# Shaping an antibody against a NUDIX domain

The target was a bacterial NUDIX domain-containing protein. The binding site covered an acidic helix, a shorter helix and the neighbouring loops.

Target sequence: MDCTFKTDEGKFNFRVGALIKDYENGGRGRILMVRNPAERPNVWYSVGGRVQYGETLEEAVLRELKEETGFTCEVERLCALHENFFTANDGTPYHEISGYFLVKMTDELRAIQTGHLTTGGPNGEYLEWIDLNDLEGKTIFPNFFTTVDFSKETGILHFIKHGNDTELRAK

Starting antibody Fv, heavy (VH) and light (VL) chains: VH: EVQLQESGPGLVKPSETLSLTCTVSGDLFGNVYWNWIRQPPGRALEWMGYILALDITKYSLSLRSRITISRDTSKNQYSLRLSSVTAADTAMYYCALLLVGRRYKYYWGQGTTVTVSS VL: DIVLTQSPSSLSASVGDRVTITCRASESNKRLFIIDLHWFQQKPGKAPKLLIYLVKNLASGVPSRFSGSGSGTDFTLTISSLQPEDFATYYCQQKHNSLFTFGQGTKLEIK

Here is the predicted structure of the unmutated complex.
Amino acid sequence: MDCTFKTDEGKFNFRVGALIKDYENGGRGRILMVRNPAERPNVWYSVGGRVQYGETLEEAVLRELKEETGFTCEVERLCALHENFFTANDGTPYHEISGYFLVKMTDELRAIQTGHLTTGGPNGEYLEWIDLNDLEGKTIFPNFFTTVDFSKETGILHFIKHGNDTELRAK
Amino acid sequence: EVQLQESGPGLVKPSETLSLTCTVSGDLFGNVYWNWIRQPPGRALEWMGYILALDITKYSLSLRSRITISRDTSKNQYSLRLSSVTAADTAMYYCALLLVGRRYKYYWGQGTTVTVSS
Amino acid sequence: DIVLTQSPSSLSASVGDRVTITCRASESNKRLFIIDLHWFQQKPGKAPKLLIYLVKNLASGVPSRFSGSGSGTDFTLTISSLQPEDFATYYCQQKHNSLFTFGQGTKLEIK
């Protein structure tokens, strides 16, 4: 059962996401992202999903990694906490809390080719490598996957997003 | 339906190179390990190695110095080369695909026997 | 590189018996929550067949009398009521550090 609930004022979600970054692509590297072209053709989002009742965040992200990439993965650490306040396309306000994990890179993950379906159907989600030197015309969510080099961080960064305004808090 | 067929010489002389090809038919979707697995007569299965997309390979530690696995995607084939063979390399050789995802599927060839003898 | 040790190496059993086969890994990463530990059945002259994947999940078409369990270094395959077609050799296999390894096998014979 997903850790989600409705209120009279909107919906709450608790999610995890995976930062899968390959520095061997040269330059700023590349990240493995997900896109649903039928629903949001210009938005790439992290591998991840809702936390299920009884899971730790690490368990949830490892389950999502397995489901979406097919490979058994390991994480290095929880690298970001993201609070996201947004309005969905149907007008519903959302309060979303997400934990993001830095994933240990493997040769298996590097072998994933852009355009592979995840375990969804034909109109489902696709795995795509995004070259961080070529972001023109692409919306990357969360945006800090493209702006922060987590290999140079040792703690958990805290981001708060209200609509289009994103704020990094030092604590 | 995915089907696999091993082919190659059944007899190889000591010190020479064992060479096998696996021909794959049918459509594969998802992430796949393209394995070679062998079984000496009356003995346990032995994983030899796999190849992934982009020709990324992993080999068992005991065979690493003598083994090469390669793919020819234009022919939907992958191959095994094992150099400097001895009688200990006499075995049934299987190609096998592990498809990973929501469900795991293993596809096996029927196997081909290779005997190392003078 | 890990070693998988199966116990017993062979056993005799009768149709209807409950059978338990164990697989022990020489190393464990206790931080792993998803373990690439699989079970195979092999009949003489045939390629192996996947029974159980990721410790406990039944492969497609596998009867529910087969079950898997375990954690850490110790894993178990159970056949709840042995059938005539279950007399075969059983192997565990684990992926550890990107390398696969098979156990030495357990031969199950009719008594």

Numbering runs sequentially along each chain rather than following an antibody scheme. Binder residues are labelled heavy or light, and unlabelled contact partners belong to the target. All structures and binding effects here were computed, not measured.

## 1. Light Ile34Val

Light Ile34, in CDR-L1, packed against Lys66 and Thr72. In silico, the variant's affinity was on par with the starting design, which remained the running best. Valine kept only Thr72, suggesting that the extra reach to Lys66 mattered little.

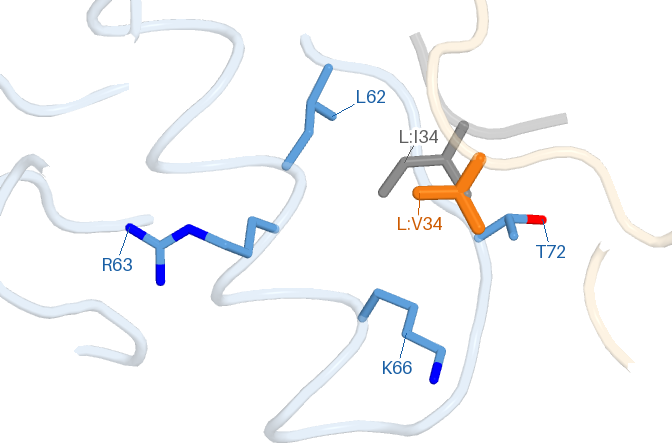
Light Ile34Val near target Lys66 and Thr72, with the old side chain gray, the new one orange and target residues blue. Only one of the repeated predictions is pictured each time, with dashes for its possible hydrogen bonds; the description keeps to bonds found in a majority of the models.

## 2. Heavy Leu52Gln

Heavy Leu52, in CDR-H2, lay against Glu108 and Ala111. With glutamine, the binder was predicted to bind far more loosely. No reliable pose emerged. A polar amide may be a poor partner for the alanine methyl and the glutamate's hydrocarbon stem.

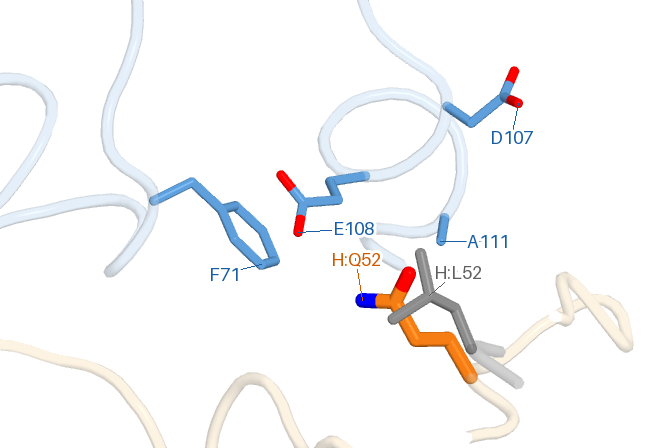
Heavy Leu52Gln with target Phe71, Asp107, Glu108 and Ala111.

## 3. Heavy Leu52Thr

The same leucine, resting on Glu108 and Ala111, became threonine. The binder's modelled hold was far weaker, and its placement was again uncertain. Both a long and a short polar replacement had fared badly, pointing to a need for leucine's hydrophobic bulk.

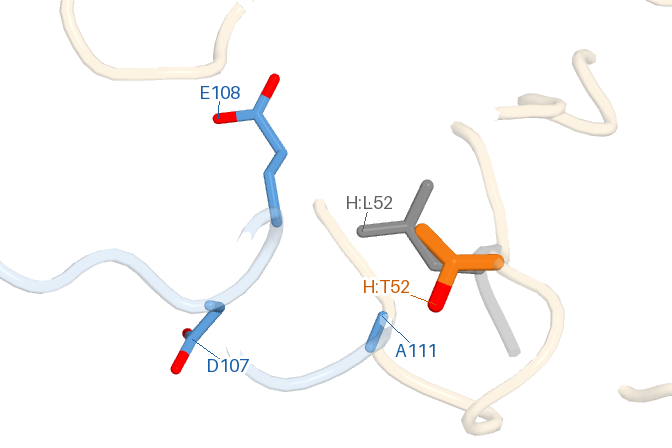
Heavy Leu52Thr overlaid on the earlier pose, beside target Asp107, Glu108 and Ala111.

## 4. Light Ala59Gln

Light Ala59, in CDR-L2, had no persistent target contact. The substitution was predicted to be beneficial for binding, and the variant became the running best. Glutamine made no steady contact either, so the contacts did not explain the gain.

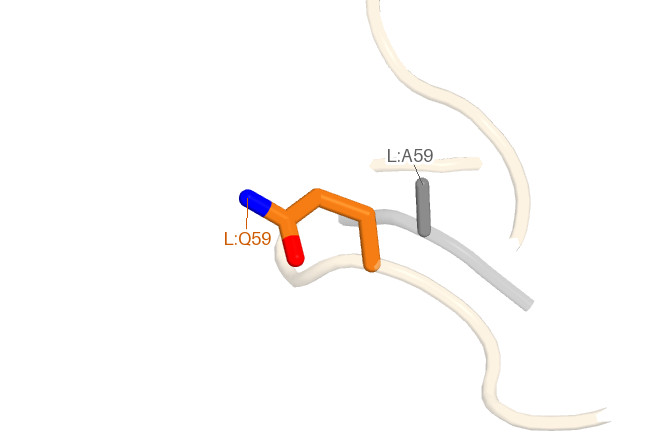
Light Ala59Gln, with no target residue near enough to draw.

## 5. Heavy Phe29Gly + heavy Gly101Gln + light Phe33Tyr + light Ile34Val

Heavy Phe29 (CDR-H1) lacked steady contacts, while heavy Gly101 (CDR-H3) grazed Lys66, Glu67 and Gly70. Light Phe33 packed on Glu58 and Leu62, and light Ile34 on Lys66. The computed interaction suffered, and the set was dropped.

Heavy Gln101 formed a backbone hydrogen bond with Lys66, light Tyr33 met Glu59, Leu62 and Arg63, and light Val34 touched Thr72. Light Asp36 lost its salt bridge to Lys66, a possible cost, though no single substitution could be blamed.

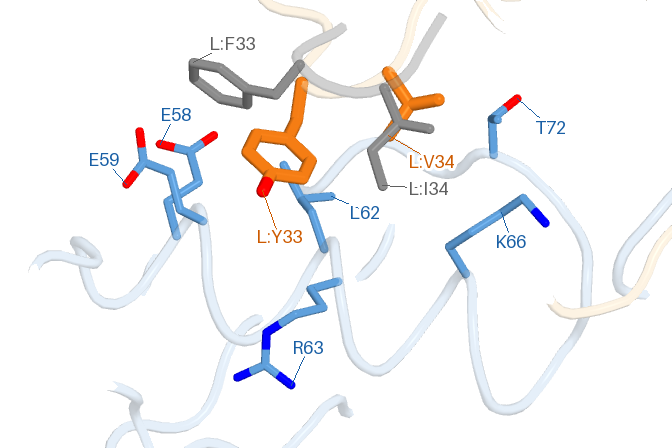
Light Phe33Tyr + light Ile34Val with target Glu59, Leu62, Arg63, Lys66 and Thr72.

## 6. Light Arg31Tyr

Light Arg31, in CDR-L1, touched Glu74 but sat near the like-charged Lys104. In silico, affinity improved, making this variant the running best. Tyrosine packed on both Leu62 and Glu74, and light Lys30 gained a salt bridge to Glu74. Relieving repulsion while covering a hydrophobic leucine plausibly accounted for the gain.

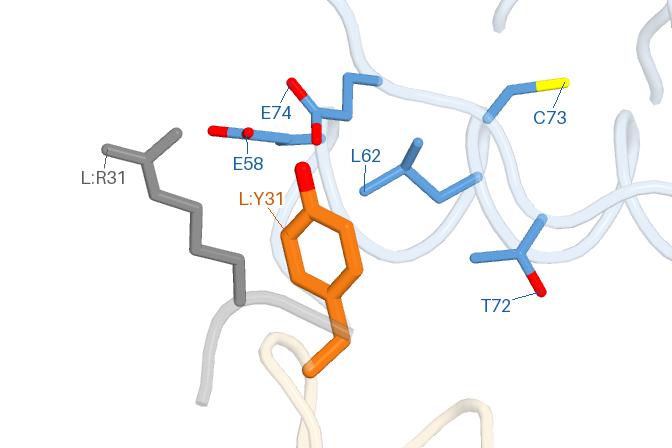
Light Arg31Tyr near target Leu62 and Glu74, with the old binder overlaid on the new pose.

## 7. Heavy Phe29Leu

Heavy Phe29 only brushed His116 in the running best. The leucine variant was predicted to bind more loosely and was set aside. Leucine skimmed His116 and Leu117, while light Ile34 lost Thr72. These small shifts offered no clear explanation.

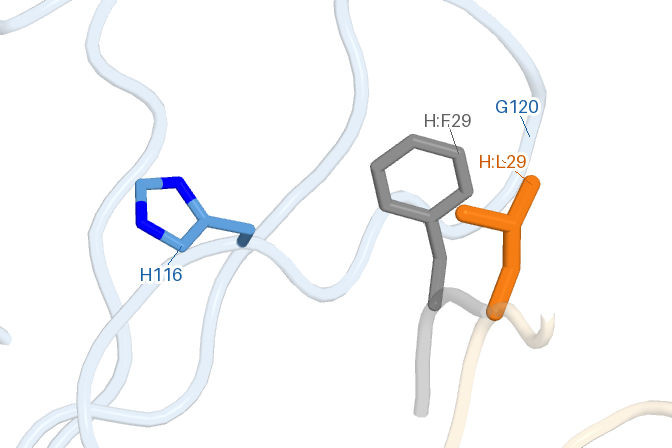
Heavy Phe29Leu beside target His116 and Gly120.

## 8. Heavy Leu52Tyr + heavy Ala53Trp + heavy Arg102Tyr + light Lys95His

Heavy Leu52 packed on Glu108 and Ala111, and heavy Ala53 on Ala111 and Gln113. Heavy Arg102 (CDR-H3) had a backbone hydrogen bond with Glu67 and a salt bridge to Glu68. Light Lys95 (CDR-L3) paired with Glu108, though it lay near Lys66.

The modelled hold was far weaker, with no dependable pose. Large rings may have crowded the short helix, and the salt-bridging charges were gone, but these effects could not be separated.

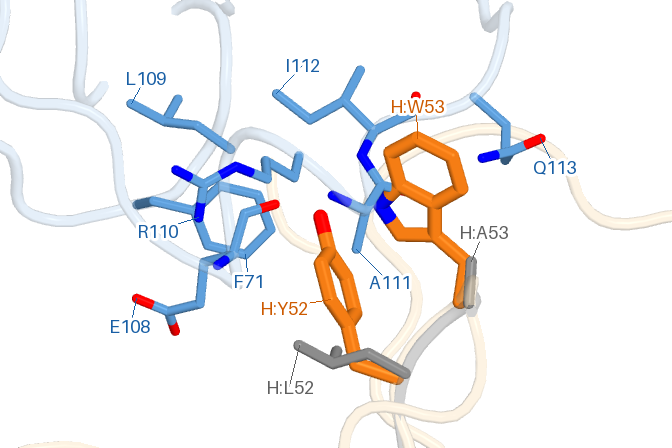
Heavy Leu52Tyr + heavy Ala53Trp overlaid on the earlier pose, near target Glu108, Ala111 and Gln113.

## 9. Light Tyr31His

Light Tyr31 rested on Leu62 and Glu74. Histidine was predicted to be detrimental to binding, so tyrosine stayed. The new ring held no steady contact, and light Lys30 lost its salt bridge to Glu74. Being smaller and more polar, histidine probably covered this patch less well.

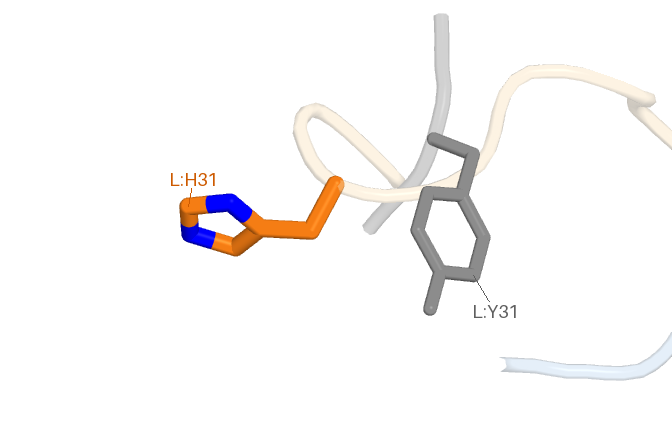
Light Tyr31His with the old binder overlaid on the new pose and no target residue near enough to draw.

## 10. Heavy Tyr33Phe + heavy Ala53Pro + light Leu32Met + light Ile34Leu

Heavy Tyr33 packed on Phe71 and hydrogen-bonded to Glu108, while heavy Ala53 touched Ala111 and Gln113. Light Leu32 had no steady partner, and light Ile34 met Leu62, Lys66 and Thr72. The computed interaction benefited, and all four substitutions entered the running best.

Heavy Phe33 kept Phe71 without the hydrogen bond, and heavy Pro53 kept alanine's partners. Light Met32 stayed unengaged, and light Leu34 retained Lys66 and Thr72. Light Phe33 gained Arg63, while light Lys30 and light Tyr31 left Glu74. Proline may have stiffened CDR-H2, but credit belonged only to the set.

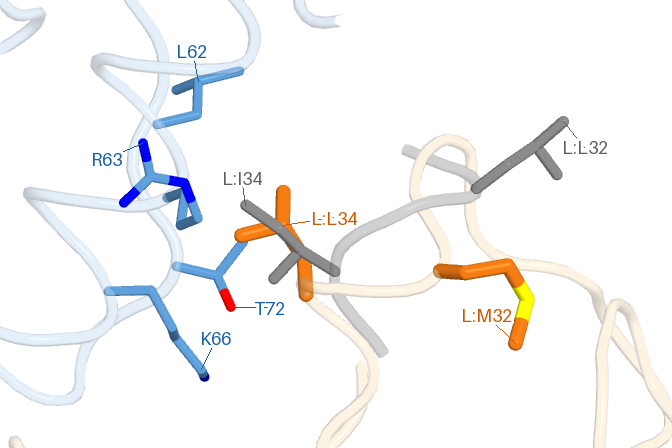
Light Ile34Leu + light Leu32Met with target Leu62, Arg63, Lys66 and Thr72.

## 11. Heavy Pro53Tyr + heavy Leu54Pro + heavy Ile56His + heavy Arg102Trp

Heavy Pro53 packed on Ala111 and Gln113, heavy Leu54 grazed Arg110 and Ala111, and heavy Ile56 met Asp107. Heavy Arg102 formed salt bridges with Glu67 and Glu68 and lay against Thr118 and Thr119. In silico, affinity declined sharply.

Heavy Tyr53 only skimmed Ala111, heavy Pro54 had no steady contact, and heavy His56 kept Asp107. Heavy Trp102 packed on Leu117, Thr118, Gly121 and Pro122. That packing perhaps could not repay the lost charge pairing, although the CDR-H2 changes may also have hurt.

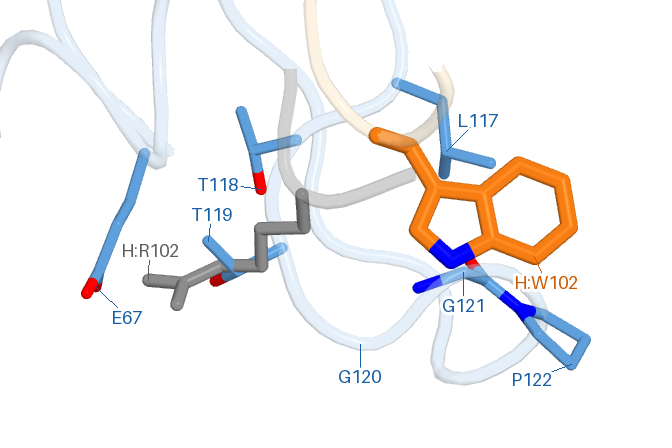
Heavy Arg102Trp with target Glu67, Leu117, Thr118, Gly121 and Pro122.

## 12. Heavy Gly101Arg

Heavy Gly101 lightly touched Lys66, Glu67, Thr69 and Gly70. With arginine, the binder was predicted to bind far more loosely. The side chain hydrogen-bonded to the backbones of His116 and Leu117 and packed along that loop. Despite these additions, glycine's small size or backbone freedom apparently mattered more, consistent with the earlier glutamine-containing variant.

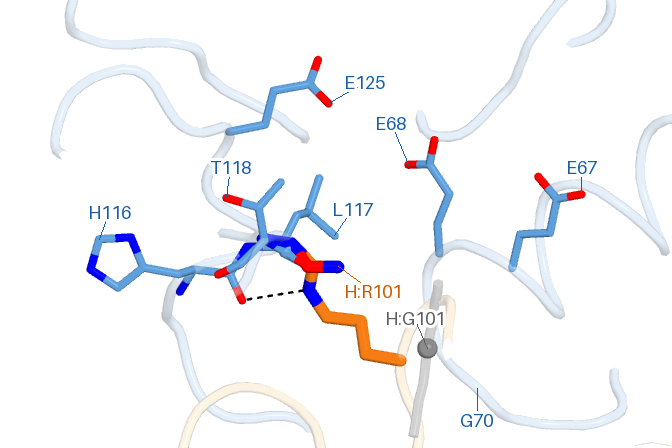
Heavy Gly101Arg with target Glu67, Gly70, His116, Leu117 and Thr118.

## 13. Heavy Phe29Ser

Heavy Phe29 now had no lasting target contact. With serine, the modelled hold was essentially unchanged, and the running best stood. Serine merely brushed Gly115 and Leu117. The position seemed peripheral, which left leucine's earlier penalty unexplained.

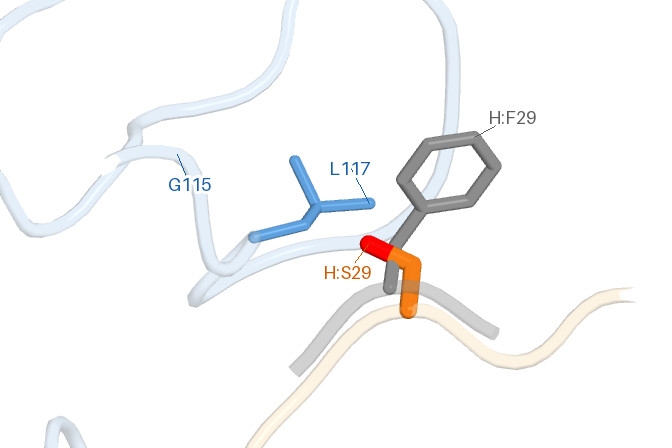
Heavy Phe29Ser near target Gly115 and Leu117.

## 14. Heavy Gly30Pro + heavy Gly101Lys + light Leu34Phe + light Asp36Gly

Heavy Gly30 grazed His116 and Leu117, and heavy Gly101 skimmed the end of the acidic helix. Light Leu34 packed on Lys66 and Thr72, and light Asp36 formed a salt bridge with Lys66. The set was predicted to be strongly detrimental, and no trustworthy pose resulted. Replacing heavy Gly101 was a plausible cause, given the arginine result, but so were the lost salt bridge and added bulk.

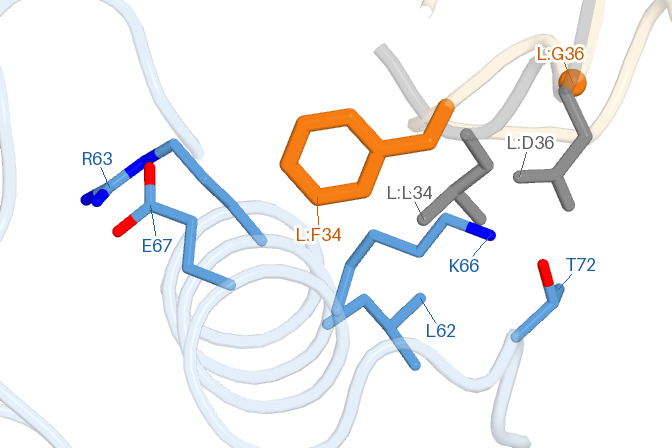
Light Leu34Phe + light Asp36Gly overlaid on the earlier pose, near target Leu62, Lys66 and Thr72.

## 15. Heavy Tyr50Ile + heavy Ile56Phe + heavy Arg102Lys + light Tyr31Phe

Heavy Tyr50 brushed Glu108, heavy Ile56 met Asp107, and heavy Arg102 bridged Glu67 and Glu68. Light Tyr31 packed on Glu59 and Leu62. The computed interaction suffered greatly, and the binder could not be placed with confidence. Lysine keeps the charge but lacks arginine's broad hydrogen-bonding group, which may have mattered, though any of the four could have been responsible.

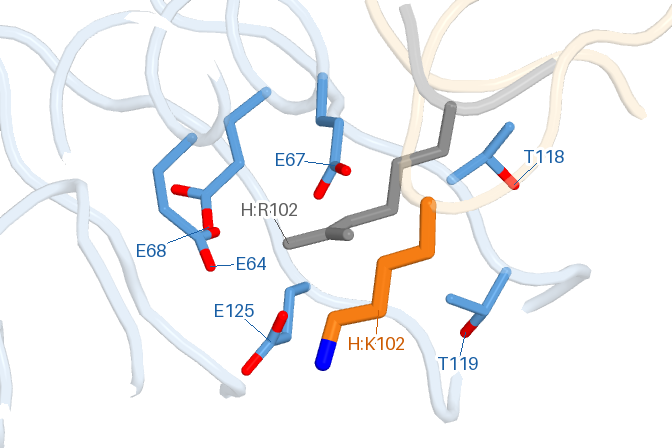
Heavy Arg102Lys with target Glu67, Glu68, Thr118 and Thr119.

## The resulting design

Variant 10 was the best overall, with a confidently modelled interface and predicted binding far better than the start. It carried heavy Tyr33Phe + heavy Ala53Pro + light Arg31Tyr + light Leu32Met + light Ile34Leu + light Ala59Gln.

Final sequence: VH: EVQLQESGPGLVKPSETLSLTCTVSGDLFGNVFWNWIRQPPGRALEWMGYILPLDITKYSLSLRSRITISRDTSKNQYSLRLSSVTAADTAMYYCALLLVGRRYKYYWGQGTTVTVSS VL: DIVLTQSPSSLSASVGDRVTITCRASESNKYMFLIDLHWFQQKPGKAPKLLIYLVKNLQSGVPSRFSGSGSGTDFTLTISSLQPEDFATYYCQQKHNSLFTFGQGTKLEIK

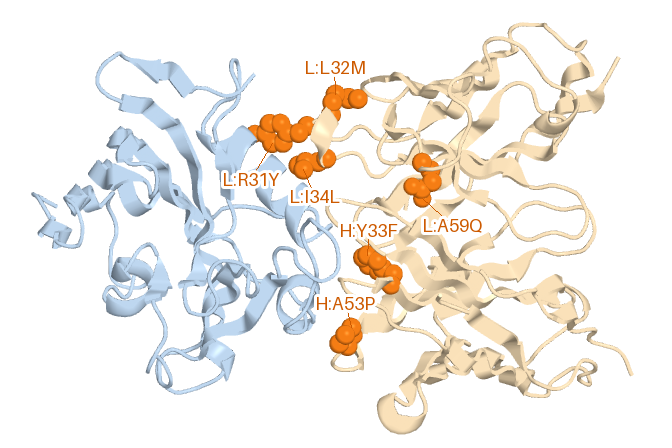
The final complex, with the target pale blue, the binder pale orange and side chains differing from the start as orange spheres.

## What this target wants

The predictions favor hydrophobic packing flanked by complementary charges. Single substitutions gave the firmest support: leucine at heavy 52 against Glu108 and Ala111, glycine at heavy 101 beside the acidic helix, and tyrosine at light 31 over Leu62. Glutamine at light 59 also helped, for unknown reasons.

The final model added aromatic rings at heavy 33 on Phe71 and light 33 on Leu62, a compact proline at heavy 53, and aliphatic side chains at heavy 56 and light 34. Heavy Asn31 hydrogen-bonded to Thr69 and His116. Salt bridges joined heavy Arg102 to Glu67 and Glu68, light Asp36 to Lys66, and light Lys95 to Glu108. These charges were changed only in combinations, all unfavorable, so their individual worth remained an inference.

The predictions argue against polar residues at heavy 52, long side chains at heavy 101, and arginine or histidine at light 31. More tentatively, they discourage large new rings in CDR-H2 and the removal of those paired charges.